Mutational analysis of a minibinder against a thioredoxin family protein

The target was a thioredoxin family protein, with the sequence: MEPIKITKENFSAQVPTEGIAILDFWAPWCMPCNQFAPVFEAAASRHSDVVFGKVNTDEQQELAAAFKIRSIPSVIVFRDGIVMYEKAGILNGRTLDTLLESIRTTNMDAVKADINAALAKDA

The starting minibinder had the sequence: QKFKGKNARLIPQEFDGEKFVLIIWREGSKAYVMIMEKEEFDSLSEEEIKERARKFELYYIYR

Predicted structure:
């Protein structure tokens, strides 16, 4: 699966409320972003169950502002519409793979149960 | 140690020799979840980690 172009107009359709999405915030003038692009693209080919999206911050200033992107490249990973990972900087291919495996194998029912139990104990 | 209170849980994770931490915590009526590389977790203060998670509340406003 090749990375898709994410815009303000298609964000809601492309970043699902179920499943995993990873976004690469970049710009054409950003040399580290350009060095990261082939790593991100290769990871996309290895993870067909994950939506890989690229946000051009020069073109999508409102999206970048909404996520308070202060430096590029930045990577954000969602599962079930929840942001679960954010990092300014690049990741190598191995770390992308193991990060996605960590997110893929997280028991979201248990996470939600733990959150509910923590809220109940505070009452 | 970071996230020691009764309102937080730290769950270590390891995949293929790479270590992550799953962090679940509560502030007031809100709960947060975040995965982070163990080395990055060790390098950041609790306040830095919390601030990173809080900015995602604004994300839901724009969905």
């Amino acid at each position: 699966m090749e990375p898709i172009k994410i815009t303000k107009e298609n964000f809601s359709a492309q970043v699902p409320t179920e499943g995993i999405a990873i976004l690469d915030f970049w710009a054409p003038w950003c040399m580290p972003c350009n060095q990261f692009a082939p790593v991100f693209e290769a990871a996309a080919s290895r993870h067909s169950d994950v939506v890989f999206g690229k946000v051009n911050t020069d073109e999508q200033q409102e999206l970048a502002a909404a996520f308070k992107i202060r430096s590029i490249p930045s990577v954000i990973v969602f599962r079930d519409g929840i942001v679960m990972y954010e990092k300014a900087g690049i990741l190598n291919g191995r770390t992308l793979d193991t990060l996605l495996e960590s997110i893929r194998t997280t028991n979201m029912d248990a996470v939600k149960a733990d959150i509910n139990a923590a809220l109940a104990k505070d009452a | 140690q970071k996230f020691k209170g009764k309102n937080a849980r730290l769950i270590p994770q390891e995949f293929d020799g790479e270590k992550f931490v799953l962090i679940i915590w509560r502030e007031g009526s809100k709960a947060y979840v975040m995965i982070m590389e163990k080395e990055e977790f060790d390098s950041l203060s609790e306040e830095e980690i919390k601030e990173r998670a809080r900015k995602f509340e604004l994300y839901y406003i724009y969905r």

All structures and outcomes described here were computed rather than measured, and real binding may differ.

In the first round, a binder with Asp16 to Gln, Lys30 to Phe, Tyr59 to Val and Tyr60 to Leu was a weaker predicted hit than the starting design, which remained the baseline. Asp16 had formed a salt bridge with target Arg94, and Tyr59 had rested against target Phe67, Phe78 and Val83. The variant could not be placed reliably, so lost charge pairing and reduced aromatic packing were only possible causes.

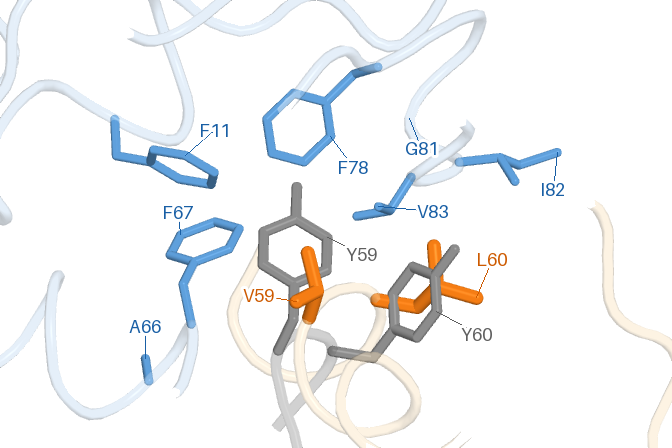
Tyr59 to Val and Tyr60 to Leu near target Phe67, Phe78 and Val83, with old side chains gray, new ones orange and target residues blue. Throughout, dashed lines are the polar contacts of just the one model drawn; only those that persist from model to model count as bonds in the text.

In round two, Glu18 to Ala, Met34 to Tyr, Glu37 to Ala and Leu58 to Met appeared to compromise predicted binding severely, leaving no dependable model of the complex. Glu18 had paired with target Arg94 and hydrogen-bonded to Thr95 and Thr98, while the binder's Glu37 had engaged target Lys87 and Tyr85. Alanine can make neither kind of side-chain bond, which probably mattered more than the other, peripheral mutations.

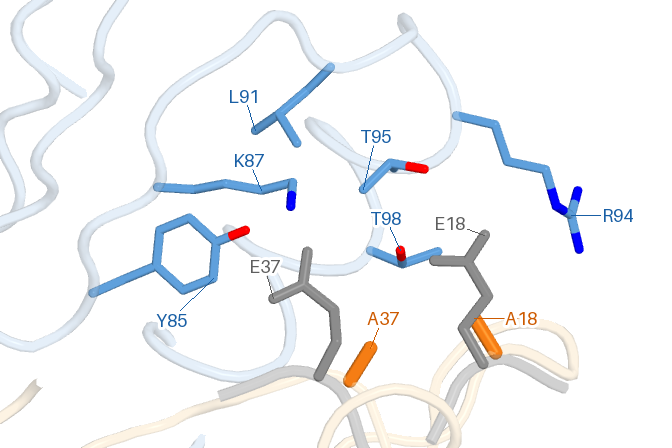
Glu18 to Ala and Glu37 to Ala near target Tyr85, Lys87, Arg94 and Thr98.

The variant with Ile11 to Leu, Asp16 to His, Phe56 to Leu and Tyr62 to Leu showed greatly reduced predicted binding. Its position was uncertain, but it lacked the acid facing target Arg94, the Phe56 ring that had met target Val83 and Glu86, and the Tyr62 ring beside target Ala66. Any of these losses could have contributed.

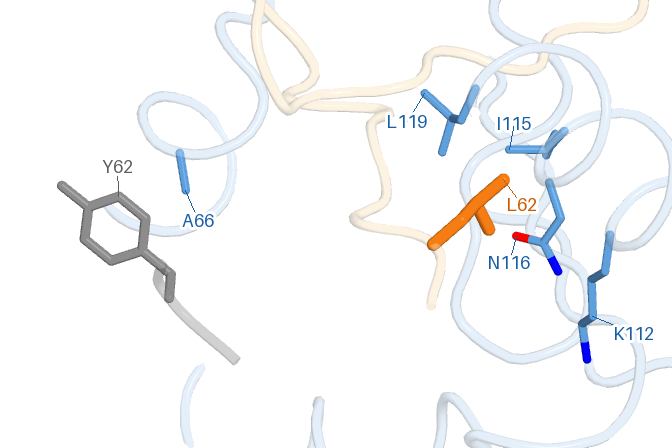
Tyr62 to Leu, overlaid on the baseline pose, with target Ala66, Ile115 and Leu119.

A binder with Arg9 to Lys, Phe15 to His, Arg26 to Glu and Phe56 to Tyr was predicted to match the baseline and was not kept. Lys9 preserved a salt bridge to target Asp114, Glu26 gained one to target Lys121, and Tyr56 additionally reached target Phe67 and Ile76. Lost packing between position 15 and target Thr105, and between binder Ile24 and target Val111, may have offset these gains.

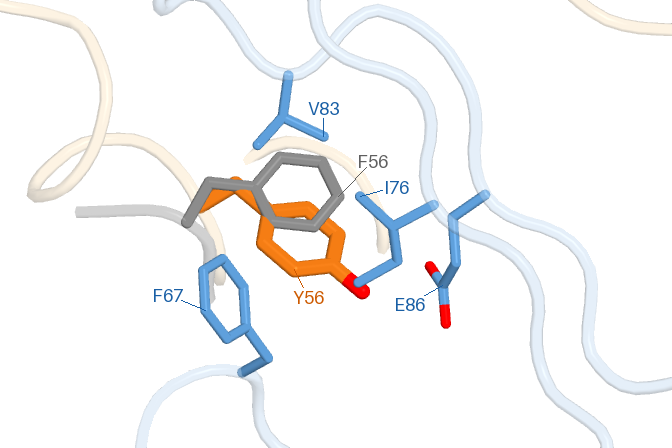
Phe56 to Tyr among target Phe67, Ile76, Val83 and Glu86.

In round five, Leu22 to Met, Ile24 to Val, Ile35 to Arg and Tyr60 to Phe appeared to weaken computed binding sharply. Ile35, in the binder's third strand, had shared a backbone hydrogen bond with target Met84 while packing against Met84 and Ile103. A long, charged arginine plausibly suited this nonpolar patch poorly, although it was not tested alone and no trustworthy structure emerged.

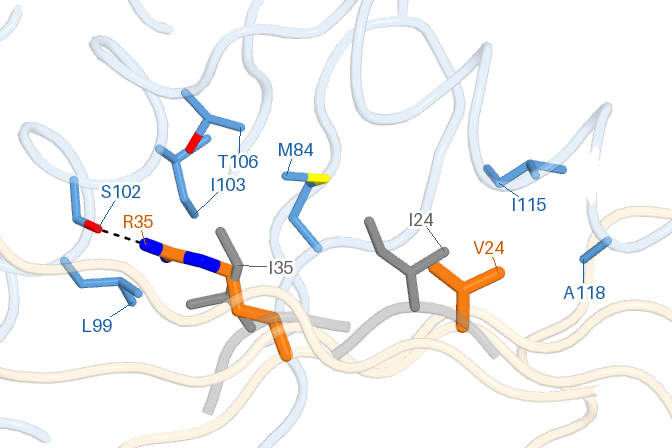
Ile35 to Arg and Ile24 to Val near target Met84, Ile103 and Ile115.

The Gln13 to Asp variant showed reduced predicted binding. Gln13, in the first strand, had hydrogen-bonded to target Ser102. Aspartate is shorter and charged, and its side chain cannot donate a hydrogen bond. The variant's placement was unresolved, but the result suggested that this site preferred a longer, neutral amide.

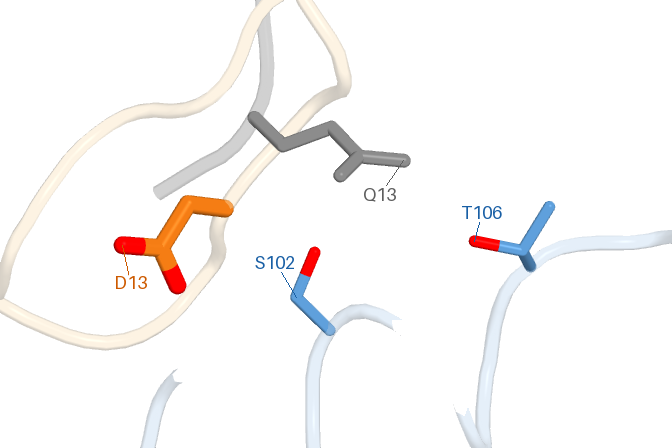
Gln13 to Asp, overlaid on the baseline pose, beside target Ser102 and Thr106.

A binder with Phe15 to His, Arg26 to Glu, Glu40 to Asp and Arg52 to Lys was a stronger predicted hit and became the baseline. His15 still lay against target Thr98, Glu101 and Ser102. Binder Glu26, Asp40 and Lys52 formed new salt bridges with target Lys121, Lys87 and Glu86, respectively, and Lys52 also bonded to the Glu86 backbone. Because the first two mutations had appeared in the neutral fourth round, the helical positions 40 and 52 were plausible contributors, though neither was isolated here.

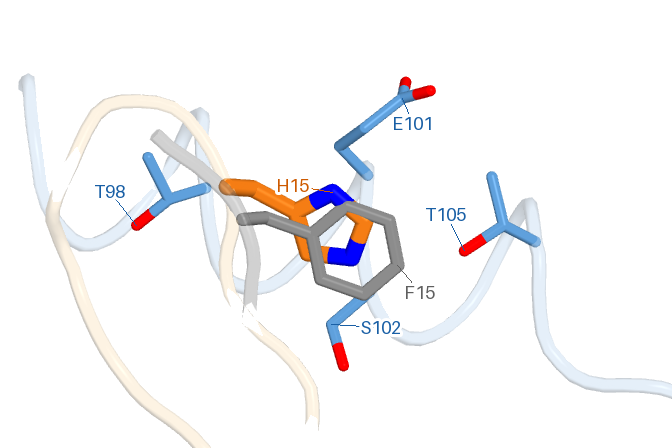
Phe15 to His against target Thr98, Glu101, Ser102 and Thr105.

In round eight, Gln13 to Asp with Asp16 to Tyr appeared to compromise predicted binding heavily. No convincing arrangement was obtained, but removing the acid that paired with target Arg94 may have compounded the already unfavorable mutation beside target Ser102.

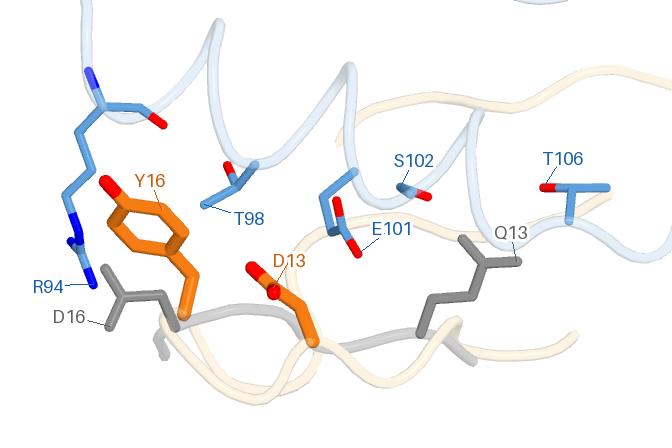
Asp16 to Tyr and Gln13 to Asp, overlaid on the baseline pose, near target Arg94 and Ser102.

The variant with Gly17 to Ser and Ala31 to Leu showed reduced modelled binding. Both residues gained contacts: Ser17 met target Thr98, and Leu31 reached target Asp114 as well as Ile115. However, binder Arg9 lost its bridge to Asp114, and binder His15 left target Thr98 and Glu101. The added bulk may have displaced these neighbors.

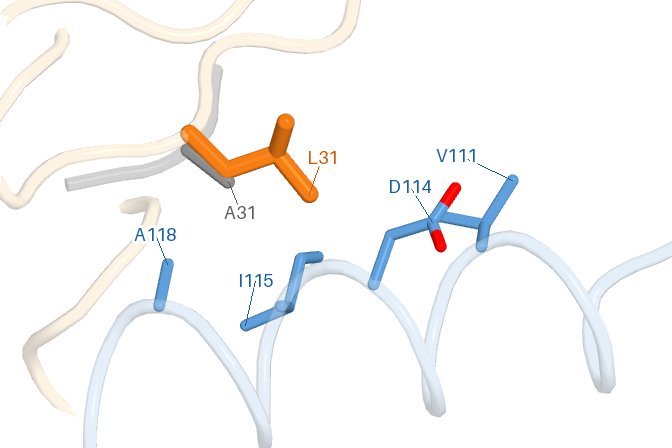
Ala31 to Leu near target Val111, Asp114, Ile115 and Ala118.

A binder with Glu26 to Asp was a comparable predicted hit, so Glu26 stayed. The shorter acid still paired with target Lys121 and also touched Ala118, suggesting that side-chain length mattered little here.

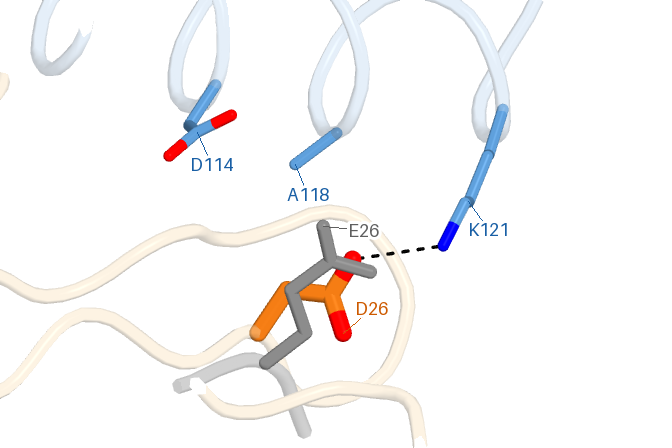
Glu26 to Asp near target Ala118 and Lys121.

In round eleven, Asp16 to Thr with Lys30 to Met appeared to reduce predicted binding greatly. Neither new residue made a lasting contact. The bonds from position 16 to target Arg94 disappeared, as did the packing of binder His15 against target Thr98, Glu101 and Ser102. Since Lys30 had only grazed target Ala118, loosening of the Asp16 loop was the likelier cause.

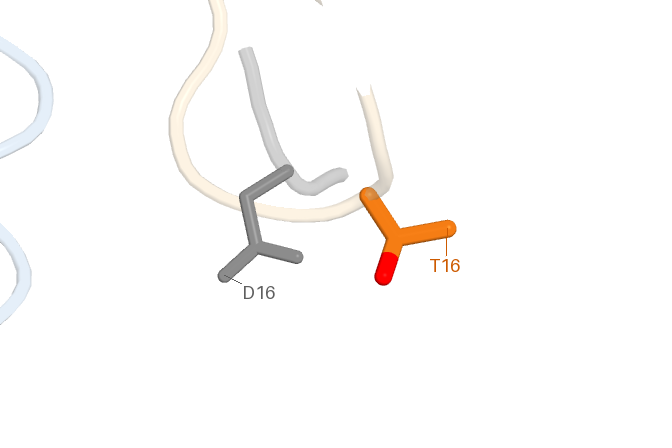
Asp16 to Thr, with the old binder overlaid on the new pose and no target residue close enough to draw.

The Ala53 to Leu variant showed improved predicted binding and became the baseline. Neither side chain, in the binder's second helix, contacted the target consistently, so direct contacts did not explain the gain. Nearby Lys55 acquired a hydrogen bond to the backbone of target Lys68, perhaps because leucine adjusted how the helix sat.

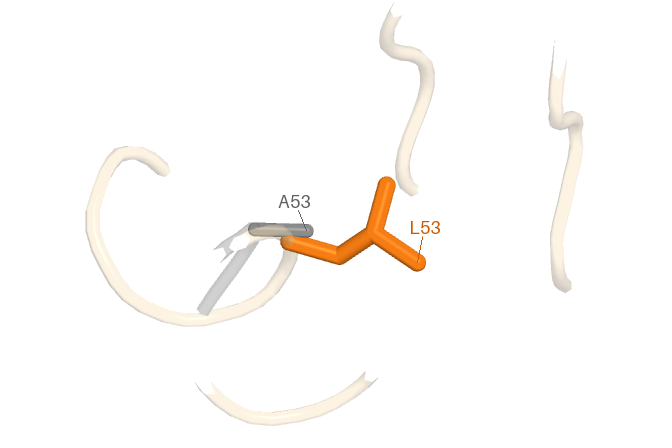
Ala53 to Leu, with no target residue close enough to draw.

A binder with Arg9 to Lys and Leu58 to Ala was a stronger predicted hit and replaced the baseline. Lys9 kept the bridge to target Asp114 and added packing there, while Ala58 met target Ile115, whereas leucine had lacked a regular partner. Binder Gln13, Ile24 and Glu26 gained contacts with target Thr106, Val111 and Lys121, respectively, although binder Val33 left Val111. A smaller loop residue may have allowed a closer fit, but the two effects were not separated.

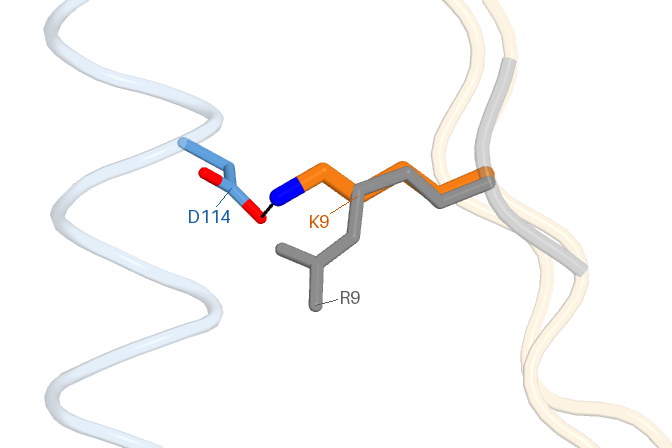
Arg9 to Lys beside target Asp114.

In round fourteen, Phe20 to Asn with Phe56 to Ser appeared to impair computed binding severely. Phe20 had covered target Thr98, Leu99 and Ser102, and Phe56 had nestled among target Phe67, Ile76, Val83 and Glu86. Small polar residues presumably could not replace these broad hydrophobic rings, though the complex was too uncertain to confirm this.

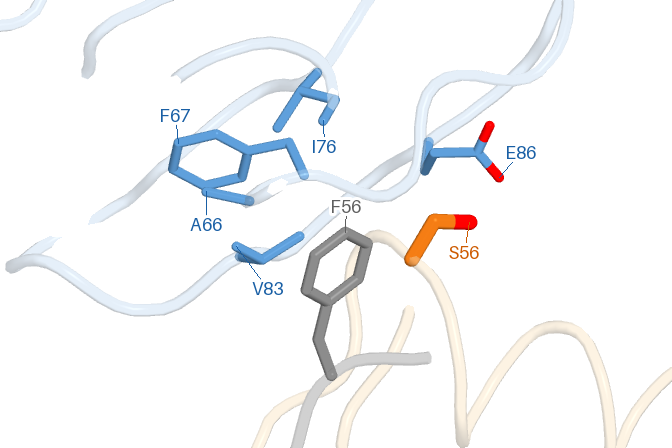
Phe56 to Ser, overlaid on the baseline pose, among target Phe67, Ile76, Val83 and Glu86.

The Glu26 to Arg variant showed essentially unchanged predicted binding and was not retained. Arginine still lay against target Ala118 and Lys121, but the salt bridge vanished, as did binder Ala31's contact with target Ile115. That bridge therefore seemed dispensable.

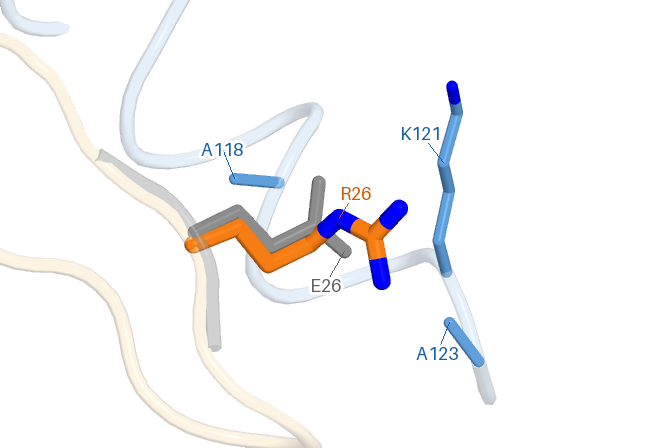
Glu26 to Arg near target Ala118, Lys121 and Ala123.

A binder with Lys52 to Arg was a comparable predicted hit, leaving the baseline unchanged. Arginine kept the hydrogen bond to the backbone of target Glu86 without the salt bridge, suggesting that this charge pair added little by itself.

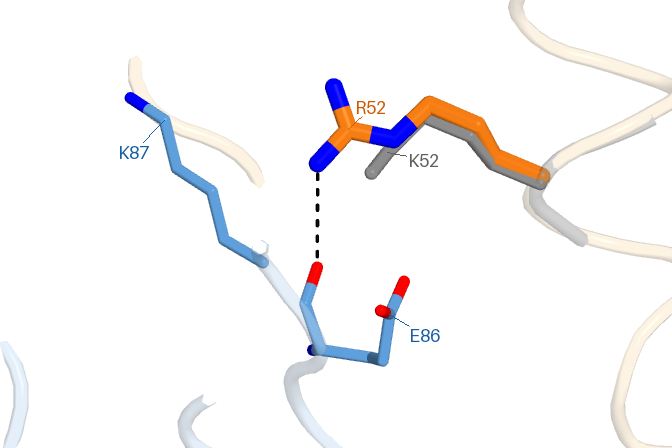
Lys52 to Arg beside target Glu86 and Lys87.

The best design came from round thirteen and was predicted to bind far better than the start. It carried Arg9 to Lys, Phe15 to His, Arg26 to Glu, Glu40 to Asp, Arg52 to Lys, Ala53 to Leu and Leu58 to Ala, giving the sequence: QKFKGKNAKLIPQEHDGEKFVLIIWEEGSKAYVMIMEKEDFDSLSEEEIKEKLRKFEAYYIYR

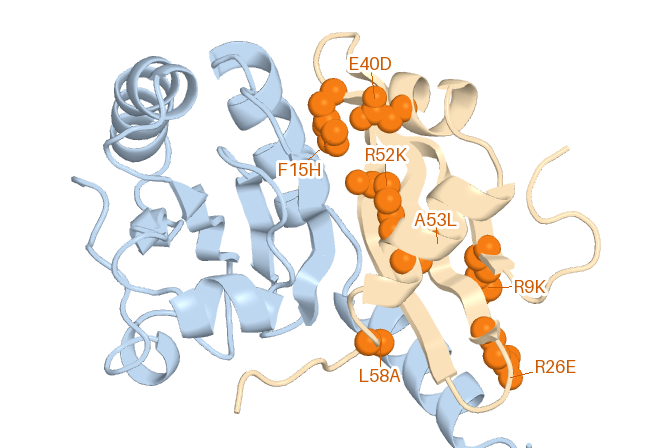
The final complex, with the target pale blue, the binder pale orange and side chains that differ from the start as orange spheres.

Overall, the predictions favored a hydrophobic center, with binder Ile35 against target Met84, Phe20 against the target helix bearing Leu99, and an aromatic residue at 56 beside target Phe67 and Val83. Around it, they favored acids at binder positions 16 and 18 near target Arg94, acids at 37 and 40 facing target Lys87, glutamine at 13 for target Ser102, and a basic residue at 9 for target Asp114. Leucine was preferred at 53 and alanine at 58 accompanied a gain, whereas 26 tolerated either charge and 52 either lysine or arginine. The predictions disfavored aspartate at 13 and, on the evidence of combined mutations only, replacing the acids at 16, 18 and 37, charging position 35, enlarging 17 and 31, or stripping the interface of its aromatic rings.